The target is the bacillithiol system redox-active protein YtxJ from Planococcaceae, or possibly one domain of it.

Target sequence: MKQLKTVDDWYDVLNEAEHRPLILFKFSATCVASASAYKEMNELKSDLPIYLIIVQNARDVSNAIEADLGVRHESPQVLIMNSGRAIWQATHYKIKAKAIDQAIEQYVQ

Starting binder, a 92-residue minibinder: NKRRIRRIIRKIIEIVKKIRKILKKLKKKLKEKKKQGDSKKAKKLEEIIEKLWMADFQLLLRVHDLLEEMDDERDDILAELEEEDDDYYYDQ

The predicted pose of the binder on its target:
């Protein structure tokens, strides 16, 4: 998982998302639900790139993602991107490795 | 062994509460140093705050590891940790 720290990093990822699917994972470092989601993301067996946004250190990135994708910010939040758009999301304790695997199979291909 | 796990979780929660009190004070100081234009002290405070956030997060990961061995009190423990989280992103 690679961390996004700047809005420029986000625009590079947004450009990448036009050409291949990828996963965004936003979380808060002081949120216990984010810790649960982080453990689920480490169990995920996908080859898709996963990009991290830590809200405490990258609020401008989180705001840009919300504005650019038209998806309300939540924490923790997982977004599956395809063709430059968010095509699936899960938040809070709905972030489960199995649910993400199923979403990848259903929406990415 | 559940009693020992419960004691460890309580100690972790106490440490998390102390970290979050320190974070609250440092965030106030950071705002003051930014307002004063003291960018050197502000950067130093940001580094300390980040290290404390990371330590907080590692403790939360540990709580979830320990909760895998307990089914009771899980919701109460998680609720207490959520109550102590004053992350402002919901205010944004």
């Amino acid at each position: 998982m690679k961390q996004l720290k700047t809005v420029d990093d986000w625009y590079d990822v947004l450009n990448e998302a036009e050409h291949r699917p990828l996963i965004l994972f936003k979380f808060s470092a002081t949120c216990v639900a984010s810790a649960s989601a982080y453990k689920e993301m480490n169990e995920l067996k996908s080859d898709l790139p996963i990009y991290l946004i830590i809200v405490q250190n990258a609020r401008d990135v989180s705001n840009a993602i919300e504005a650019d994708l038209g998806v309300r910010h939540e924490s923790p939040q997982v977004l599956i991107m395809n063709s430059g758009r968010a095509i699936w999301q899960a938040t809070h304790y709905k972030i489960k490795a199995k649910a993400i695997d199923q979403a990848i199979e259903q929406y990415v291909q | 062994n559940k009693r020992r796990i419960r004691r460890i979780i309580r100690k972790i929660i106490e440490i998390v509460k102390k970290i979050r009190k320190i974070l609250k004070k440092l965030k106030k100081k950071l705002k003051e140093k930014k307002k004063q234009g003291d960018s050197k002290k502000a950067k130093k405070l940001e580094e300390i705050i980040e290290k404390l956030w990371m330590a907080d997060f590692q403790l939360l990961l540990r709580v979830h590891d320990l909760l895998e061995e307990m089914d009771d009190e899980r919701d109460d423990i998680l609720a207490e940790l959520e109550e102590e989280d004053d992350d402002y992103y919901y205010d944004q």

Every structure, contact and effect described here is computed by a structure prediction model; nothing has been measured.

Take the starting binder as the parent and look at F57, in the middle of its second helix. What happens with the replacement F57P?

Result: the mutant is predicted to bind far worse, so the parent stays. In the parent, F57 is a broad hydrophobic contact, resting against the target's F27, A29, S34, A35 and Y38. With P57 the model no longer places the binder reliably, so no new contacts can be read. A likely reason is that proline is too small to replace the large aromatic ring.

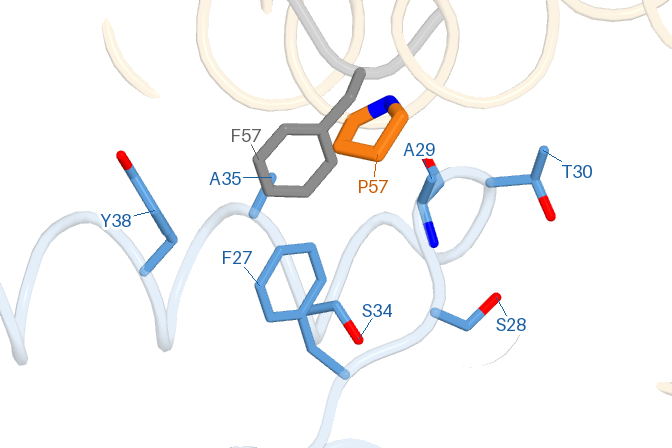
Close-up of F57P, old side chain gray and new one orange, laid onto the earlier pose, with the target's F27, A29, S34, A35 and Y38 among the residues in blue. These views use one predicted model apiece and draw its polar contacts as dashes; the text counts only contacts that most of the models share.

Now move to the loop that ends the binder. Does Y90I, which trades an aromatic side chain for an aliphatic one, help or hurt?

Result: computed binding goes down, though less drastically, and Y90 is kept. The parent's Y90 makes no lasting contact with the target, and the mutant's pose is too uncertain to interpret. The contacts therefore leave this result unexplained.

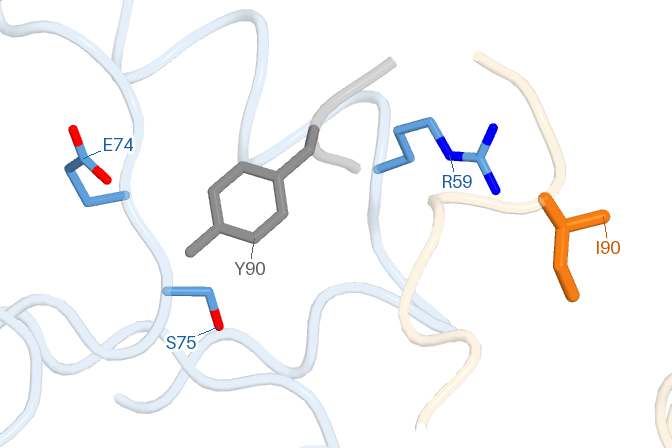
Close-up of Y90I, laid onto the earlier pose, with the target's R59, E74 and S75.

What if three positions change at once: W53Y in the second helix, E84D in the third, and Y89D in the end loop?

Result: the trio is favored by the calculation, and Y53, D84 and D89 all pass into the new parent. W53 lies against the target's A29, Q56 and N57; Y53 keeps A29 and Q56 and exchanges N57 for T30. Position 84 has no steady contact before or after, and Y89 gives up only slight contacts. Elsewhere, the binder's E50 gains a salt bridge with the target's K5 and its M54 meets the target's I54, while H64 loses its hold on V32 and E82 its hydrogen bond to Y93. Perhaps the smaller aromatic ring suits this spot, but the three replacements cannot be separated.

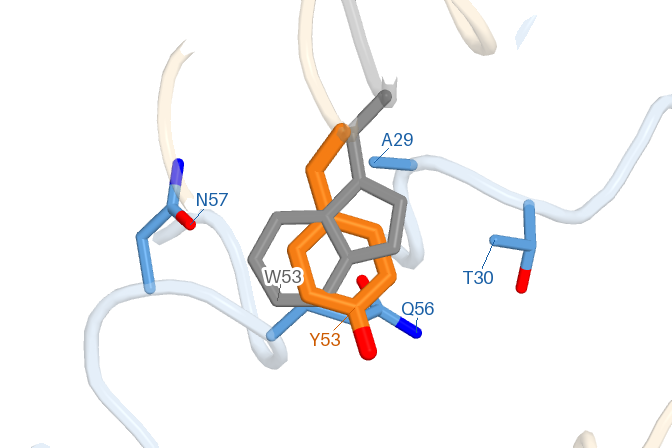
Close-up of W53Y with the target's A29, T30, Q56 and N57.

Is the hydroxyl of Y53 needed? The next mutant combines Y53F with D89A and Q92E, the last two in the end loop.

Result: the modelled interaction gets much weaker, and the parent is unchanged. Y53 touches the target's A29, T30 and Q56, whereas D89 and Q92 touch nothing steadily. The mutant has no dependable pose. Losing the polar hydroxyl may matter, but the two loop replacements also alter charge, so the blame stays shared.

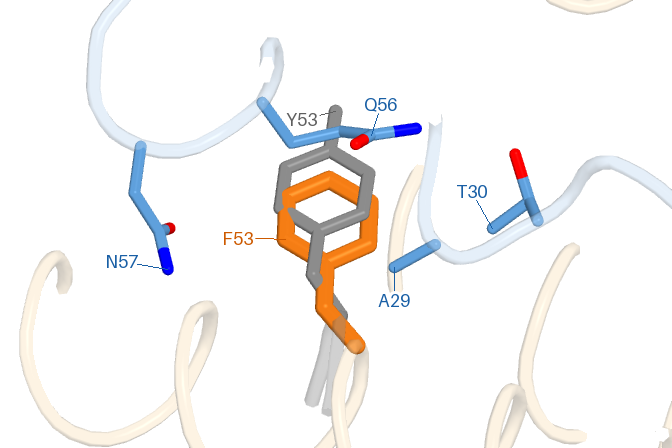
Close-up of Y53F with the target's A29, T30, Q56 and N57.

L60 sits in the second helix and L81 in the third. Can the binder take L60K and L81M, together with D84E?

Result: no, this mutant is strongly disfavored by the calculation, and none of it is kept. In the parent, L60 nestles against the target's T30, C31 and V32, and L81 against V32; D84 has no steady partner. The new placement is not trustworthy. Putting a charged lysine where a nonpolar side chain sat is a plausible cause, though the trio does not isolate it.

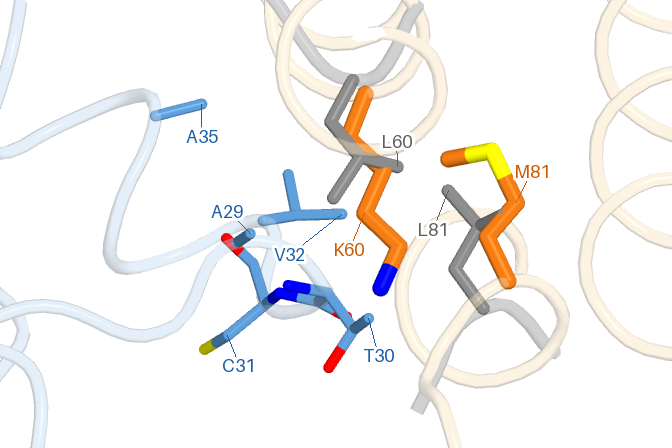
Close-up of L60K and L81M, laid onto the earlier pose, with the target's A29, T30, C31, V32 and A35.

Suppose position 60 becomes polar but uncharged. How does L60N fare alongside R20Q in the first helix and Y90I in the end loop?

Result: computed binding drops sharply, and the parent stands. R20 hydrogen-bonds to the backbone of the target's T30 and rests against that residue, while L60 covers T30, C31 and V32. The model offers no reliable view of what replaces these contacts. Both a positive charge and a nonpolar side chain are gone, which may well be costly, but the shares are unknown.

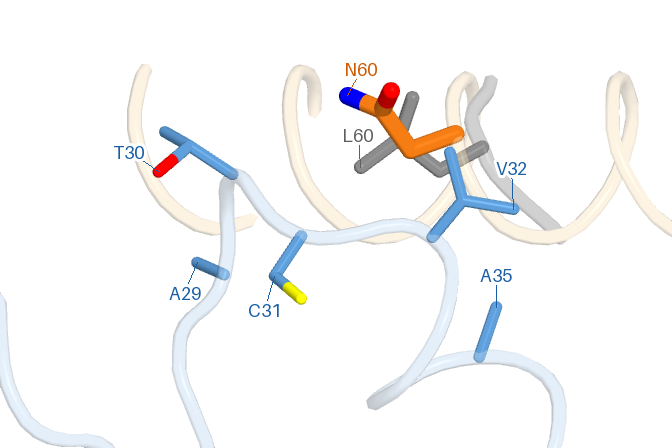
Close-up of L60N, laid onto the earlier pose, with the target's A29, T30, C31, V32 and A35.

Would keeping the positive charge rescue it? This mutant has R20K with L60N and leaves Y90 alone.

Result: it is again predicted to bind far worse, and both replacements are dropped. The parent contacts at stake are the same, R20 with the target's T30 and L60 with T30, C31 and V32, and the mutant's pose is once more unclear. Keeping the charge at position 20 is evidently not enough here; polar N60 is a reasonable suspect, not a proven one.

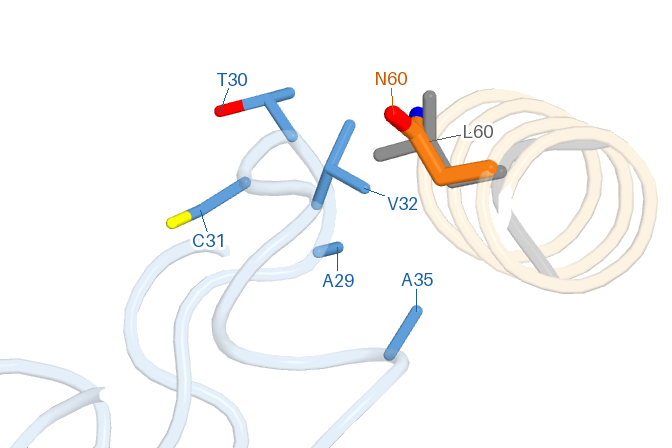
Close-up of L60N, laid onto the earlier pose, with the target's A29, T30, C31, V32 and A35.

What does position 60 do when it changes alone, as L60H?

Result: the modelled interaction becomes far weaker, and L60 remains. This time the loss belongs to one replacement. L60 lies against the target's T30, C31 and V32, and no confident arrangement appears for H60. Histidine's greater polarity is probably part of the problem beside these residues.

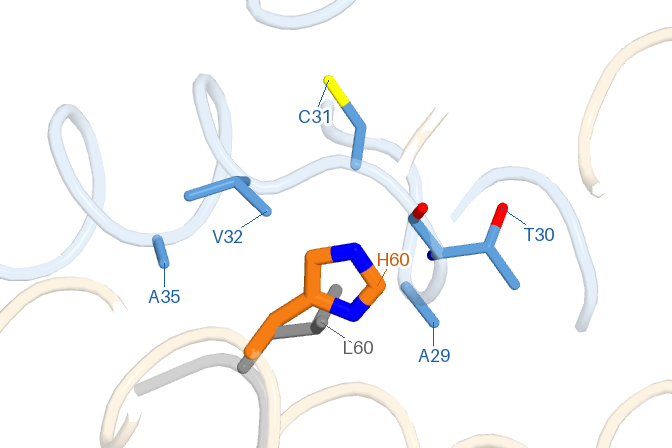
Close-up of L60H, laid onto the earlier pose, with the target's A29, T30, C31, V32 and A35.

One position along the second helix, does a larger nonpolar side chain do better? The replacement is L61F.

Result: computed binding goes down, plainly but not drastically, and the parent keeps L61. Leucine and phenylalanine both rest against the target's A35, Y38 and K39. Elsewhere, the binder's D87 gains a hydrogen bond to S75 and E50 loses its salt bridge with K5. Phenylalanine's extra bulk may fit less well, but the contacts alone do not show it.

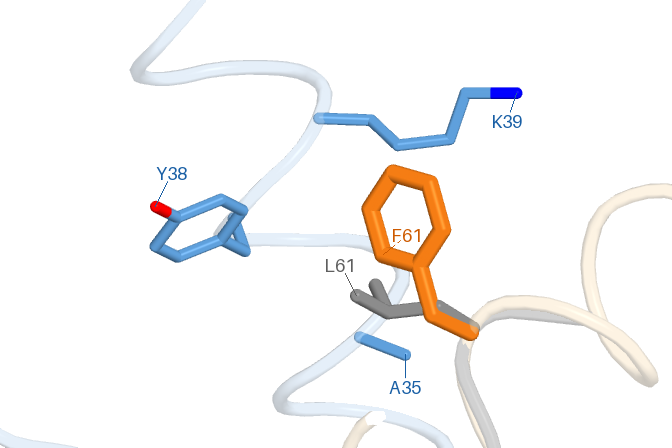
Close-up of L61F with the target's A35, Y38 and K39.

D56 carries a negative charge on the second helix. What does the uncharged D56T do?

Result: the mutant is predicted to bind better, and T56 joins the parent. Both side chains lie against the target's T30. Around them, H64 gains hydrogen bonds to the backbone of V32 and S36, while R20 loses its packing on T30 and E50 its contacts with K5 and N57. Perhaps an uncharged side chain with a methyl group sits more easily beside T30.

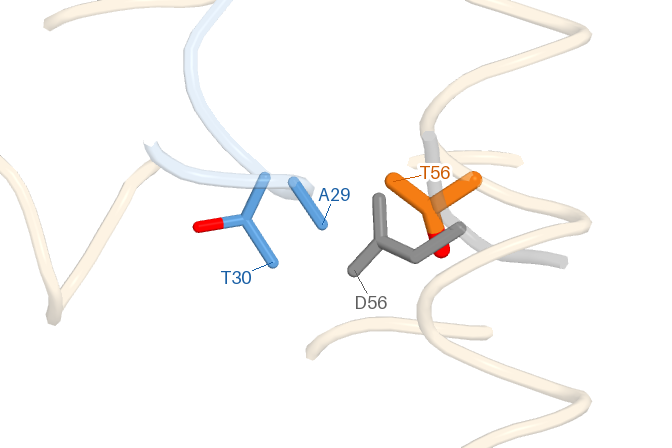
Close-up of D56T with the target's A29 and T30.

Can a flexible nonpolar chain stand in for the ring at position 57? The mutant pairs F57M with D87N, near the end of the third helix.

Result: the pair is heavily disfavored by the calculation, and the parent is retained. M57 still reaches the target's F27, A29, S34 and A35 but loses Y38. D87's slight contacts with T30 and Q56 vanish, H64 leaves K39, and L78 leaves Y93; Y90 gains Q56. The missing aromatic ring is a likely factor, though D87N changed too.

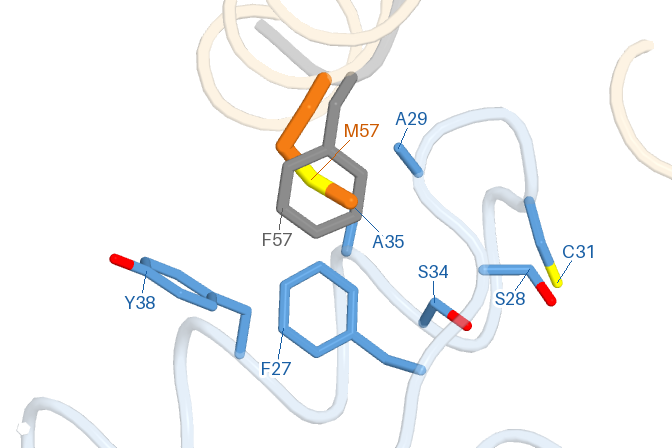
Close-up of F57M with the target's F27, A29, S34, A35 and Y38 among the residues drawn.

H64, in the second helix, now has both hydrogen bonds and packing. What follows from H64L, again with D87N?

Result: computed binding goes up, and L64 and N87 enter the parent. L64 gives up the hydrogen bonds to the backbone of the target's V32 and S36 but still lies against V32, A35, S36 and K39. N87 has no steady contact, and E82 gains packing against Y93. Nonpolar packing may be worth more here than those hydrogen bonds, with the caveat that two replacements arrived together.

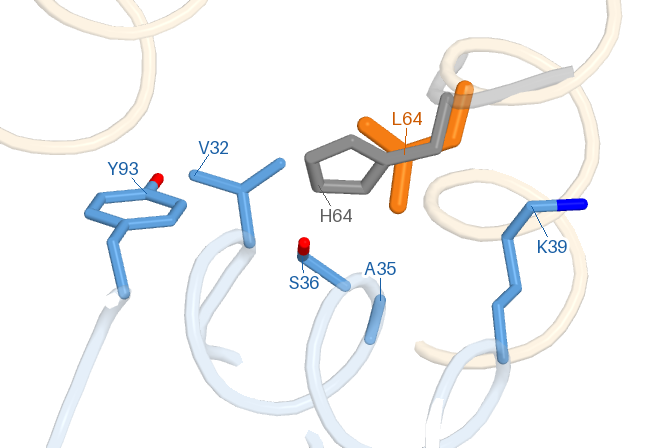
Close-up of H64L with the target's V32, A35, S36, K39 and Y93.

The surroundings have changed, so is L60H now tolerated?

Result: it is not; the mutant is again predicted to bind far worse, and L60 stays. This pose can be read. H60 keeps the target's C31 and V32 but loses T30, F57 loses A29 and S34, and L61 loses Y38. The more polar side chain seems to weaken its neighbors' packing as well as its own.

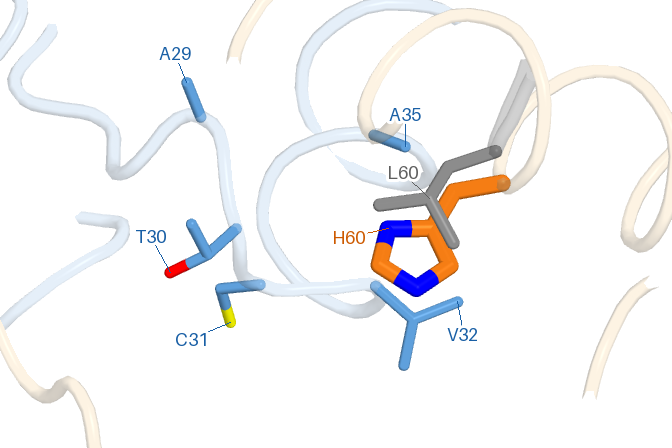
Close-up of L60H with the target's A29, T30, C31, V32 and A35.

E83, in the third helix, has no steady contact with the target. Does giving it a large aromatic side chain, E83Y, add something useful?

Result: the modelled interaction gets far weaker, and E83 is kept. Y83 does gain a contact, with the target's T30. In exchange, D85 loses its packing on T30 and E82 its packing on Y93. The bulky ring probably disturbs these neighbors, so an added contact is not necessarily a gain.

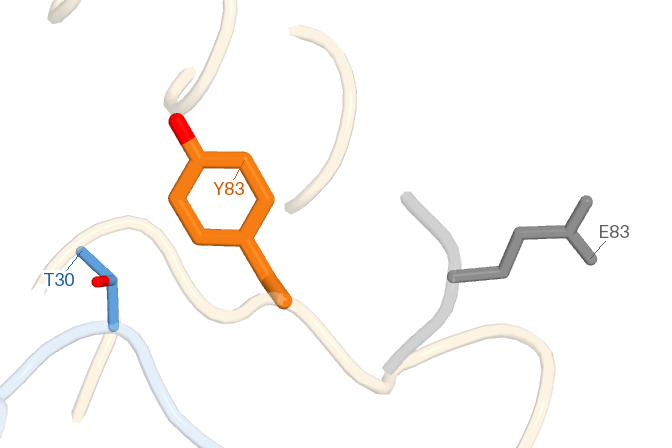
Close-up of E83Y, with the old binder laid onto the new pose, and the target's T30.

How much does arginine itself matter at position 20, once R20K is tried alone?

Result: this mutant is disfavored by the calculation, though not severely, and R20 remains. K20 preserves both the positive charge and the hydrogen bond to the backbone of the target's T30. E50 gains N57, but D85 loses its hydrogen bond to T30 and its packing there. Charge alone evidently does not suffice; arginine's larger head group may help keep this area in order.

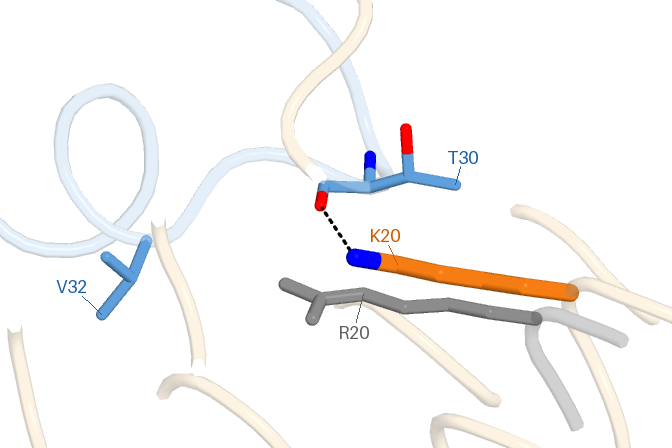
Close-up of R20K with the target's T30 and V32.

Finally, is any nonpolar side chain of leucine's size good enough at position 60? The replacement is L60I.

Result: computed binding falls a long way, and the parent keeps its leucine. I60 still meets the target's T30 and V32 but loses C31; L64 loses V32 and E82 loses Y93, while M54 gains I54. Polarity cannot be the cause this time, so the different shape of isoleucine is the likelier one.

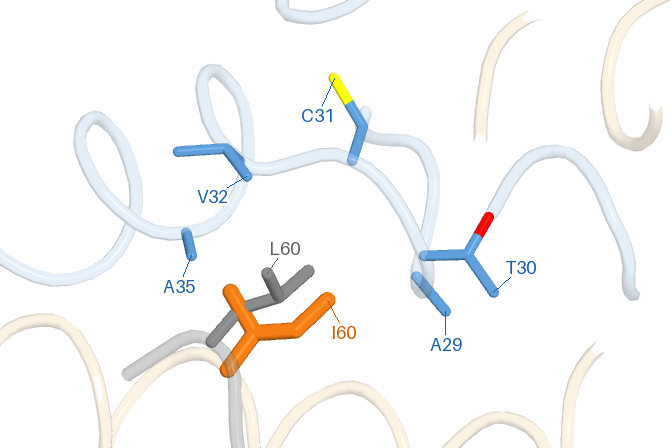
Close-up of L60I with the target's A29, T30, C31, V32 and A35.

The best design is therefore the parent carrying W53Y, D56T, H64L, E84D, D87N and Y89D, and it is predicted to bind far better than the starting binder.

Final binder: NKRRIRRIIRKIIEIVKKIRKILKKLKKKLKEKKKQGDSKKAKKLEEIIEKLYMATFQLLLRVLDLLEEMDDERDDILAELEEDDDNYDYDQ

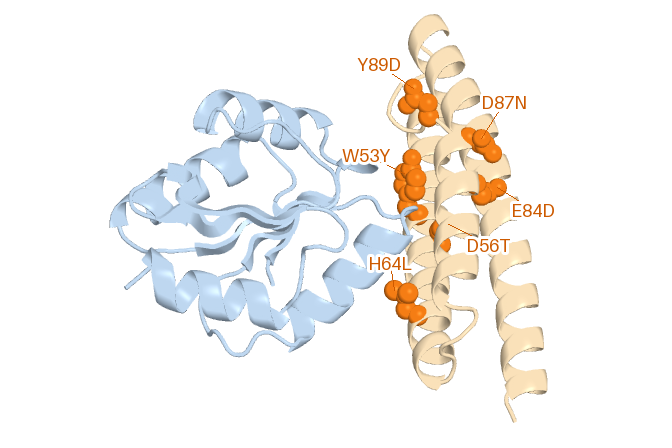
The whole final complex, target pale blue and binder pale orange, with the side chains that differ from the start as orange spheres.

What does this target want from a binder? The predictions favor a nonpolar face on the second helix, laid along the target's stretch from A29 to K39. Position 60 is the strictest: leucine is preferred, and lysine, asparagine, histidine and isoleucine all accompany large losses, with histidine and isoleucine tested alone. Position 57 favors phenylalanine; proline alone fails badly, and methionine does so in company. Position 61 favors leucine over the bulkier phenylalanine. Leucine also looks suitable at 64, and tyrosine at 53, though each arrived with other replacements. At 56, threonine beats aspartate on its own.

Polar contacts frame this face. Arginine is favored over lysine at 20, beside the target's T30. In the final model D65 and E68 form salt bridges with the target's K39, and E82 and D85 hydrogen-bond to Y93 and T30; these four were never varied, so their importance is only inferred. Y90 is better left alone, since isoleucine there is predicted to bind worse.

What should be avoided? The calculations speak against polar or reshaped side chains at 60, loss of the ring at 57, and a bulky aromatic at 83, where a new contact comes at its neighbors' expense.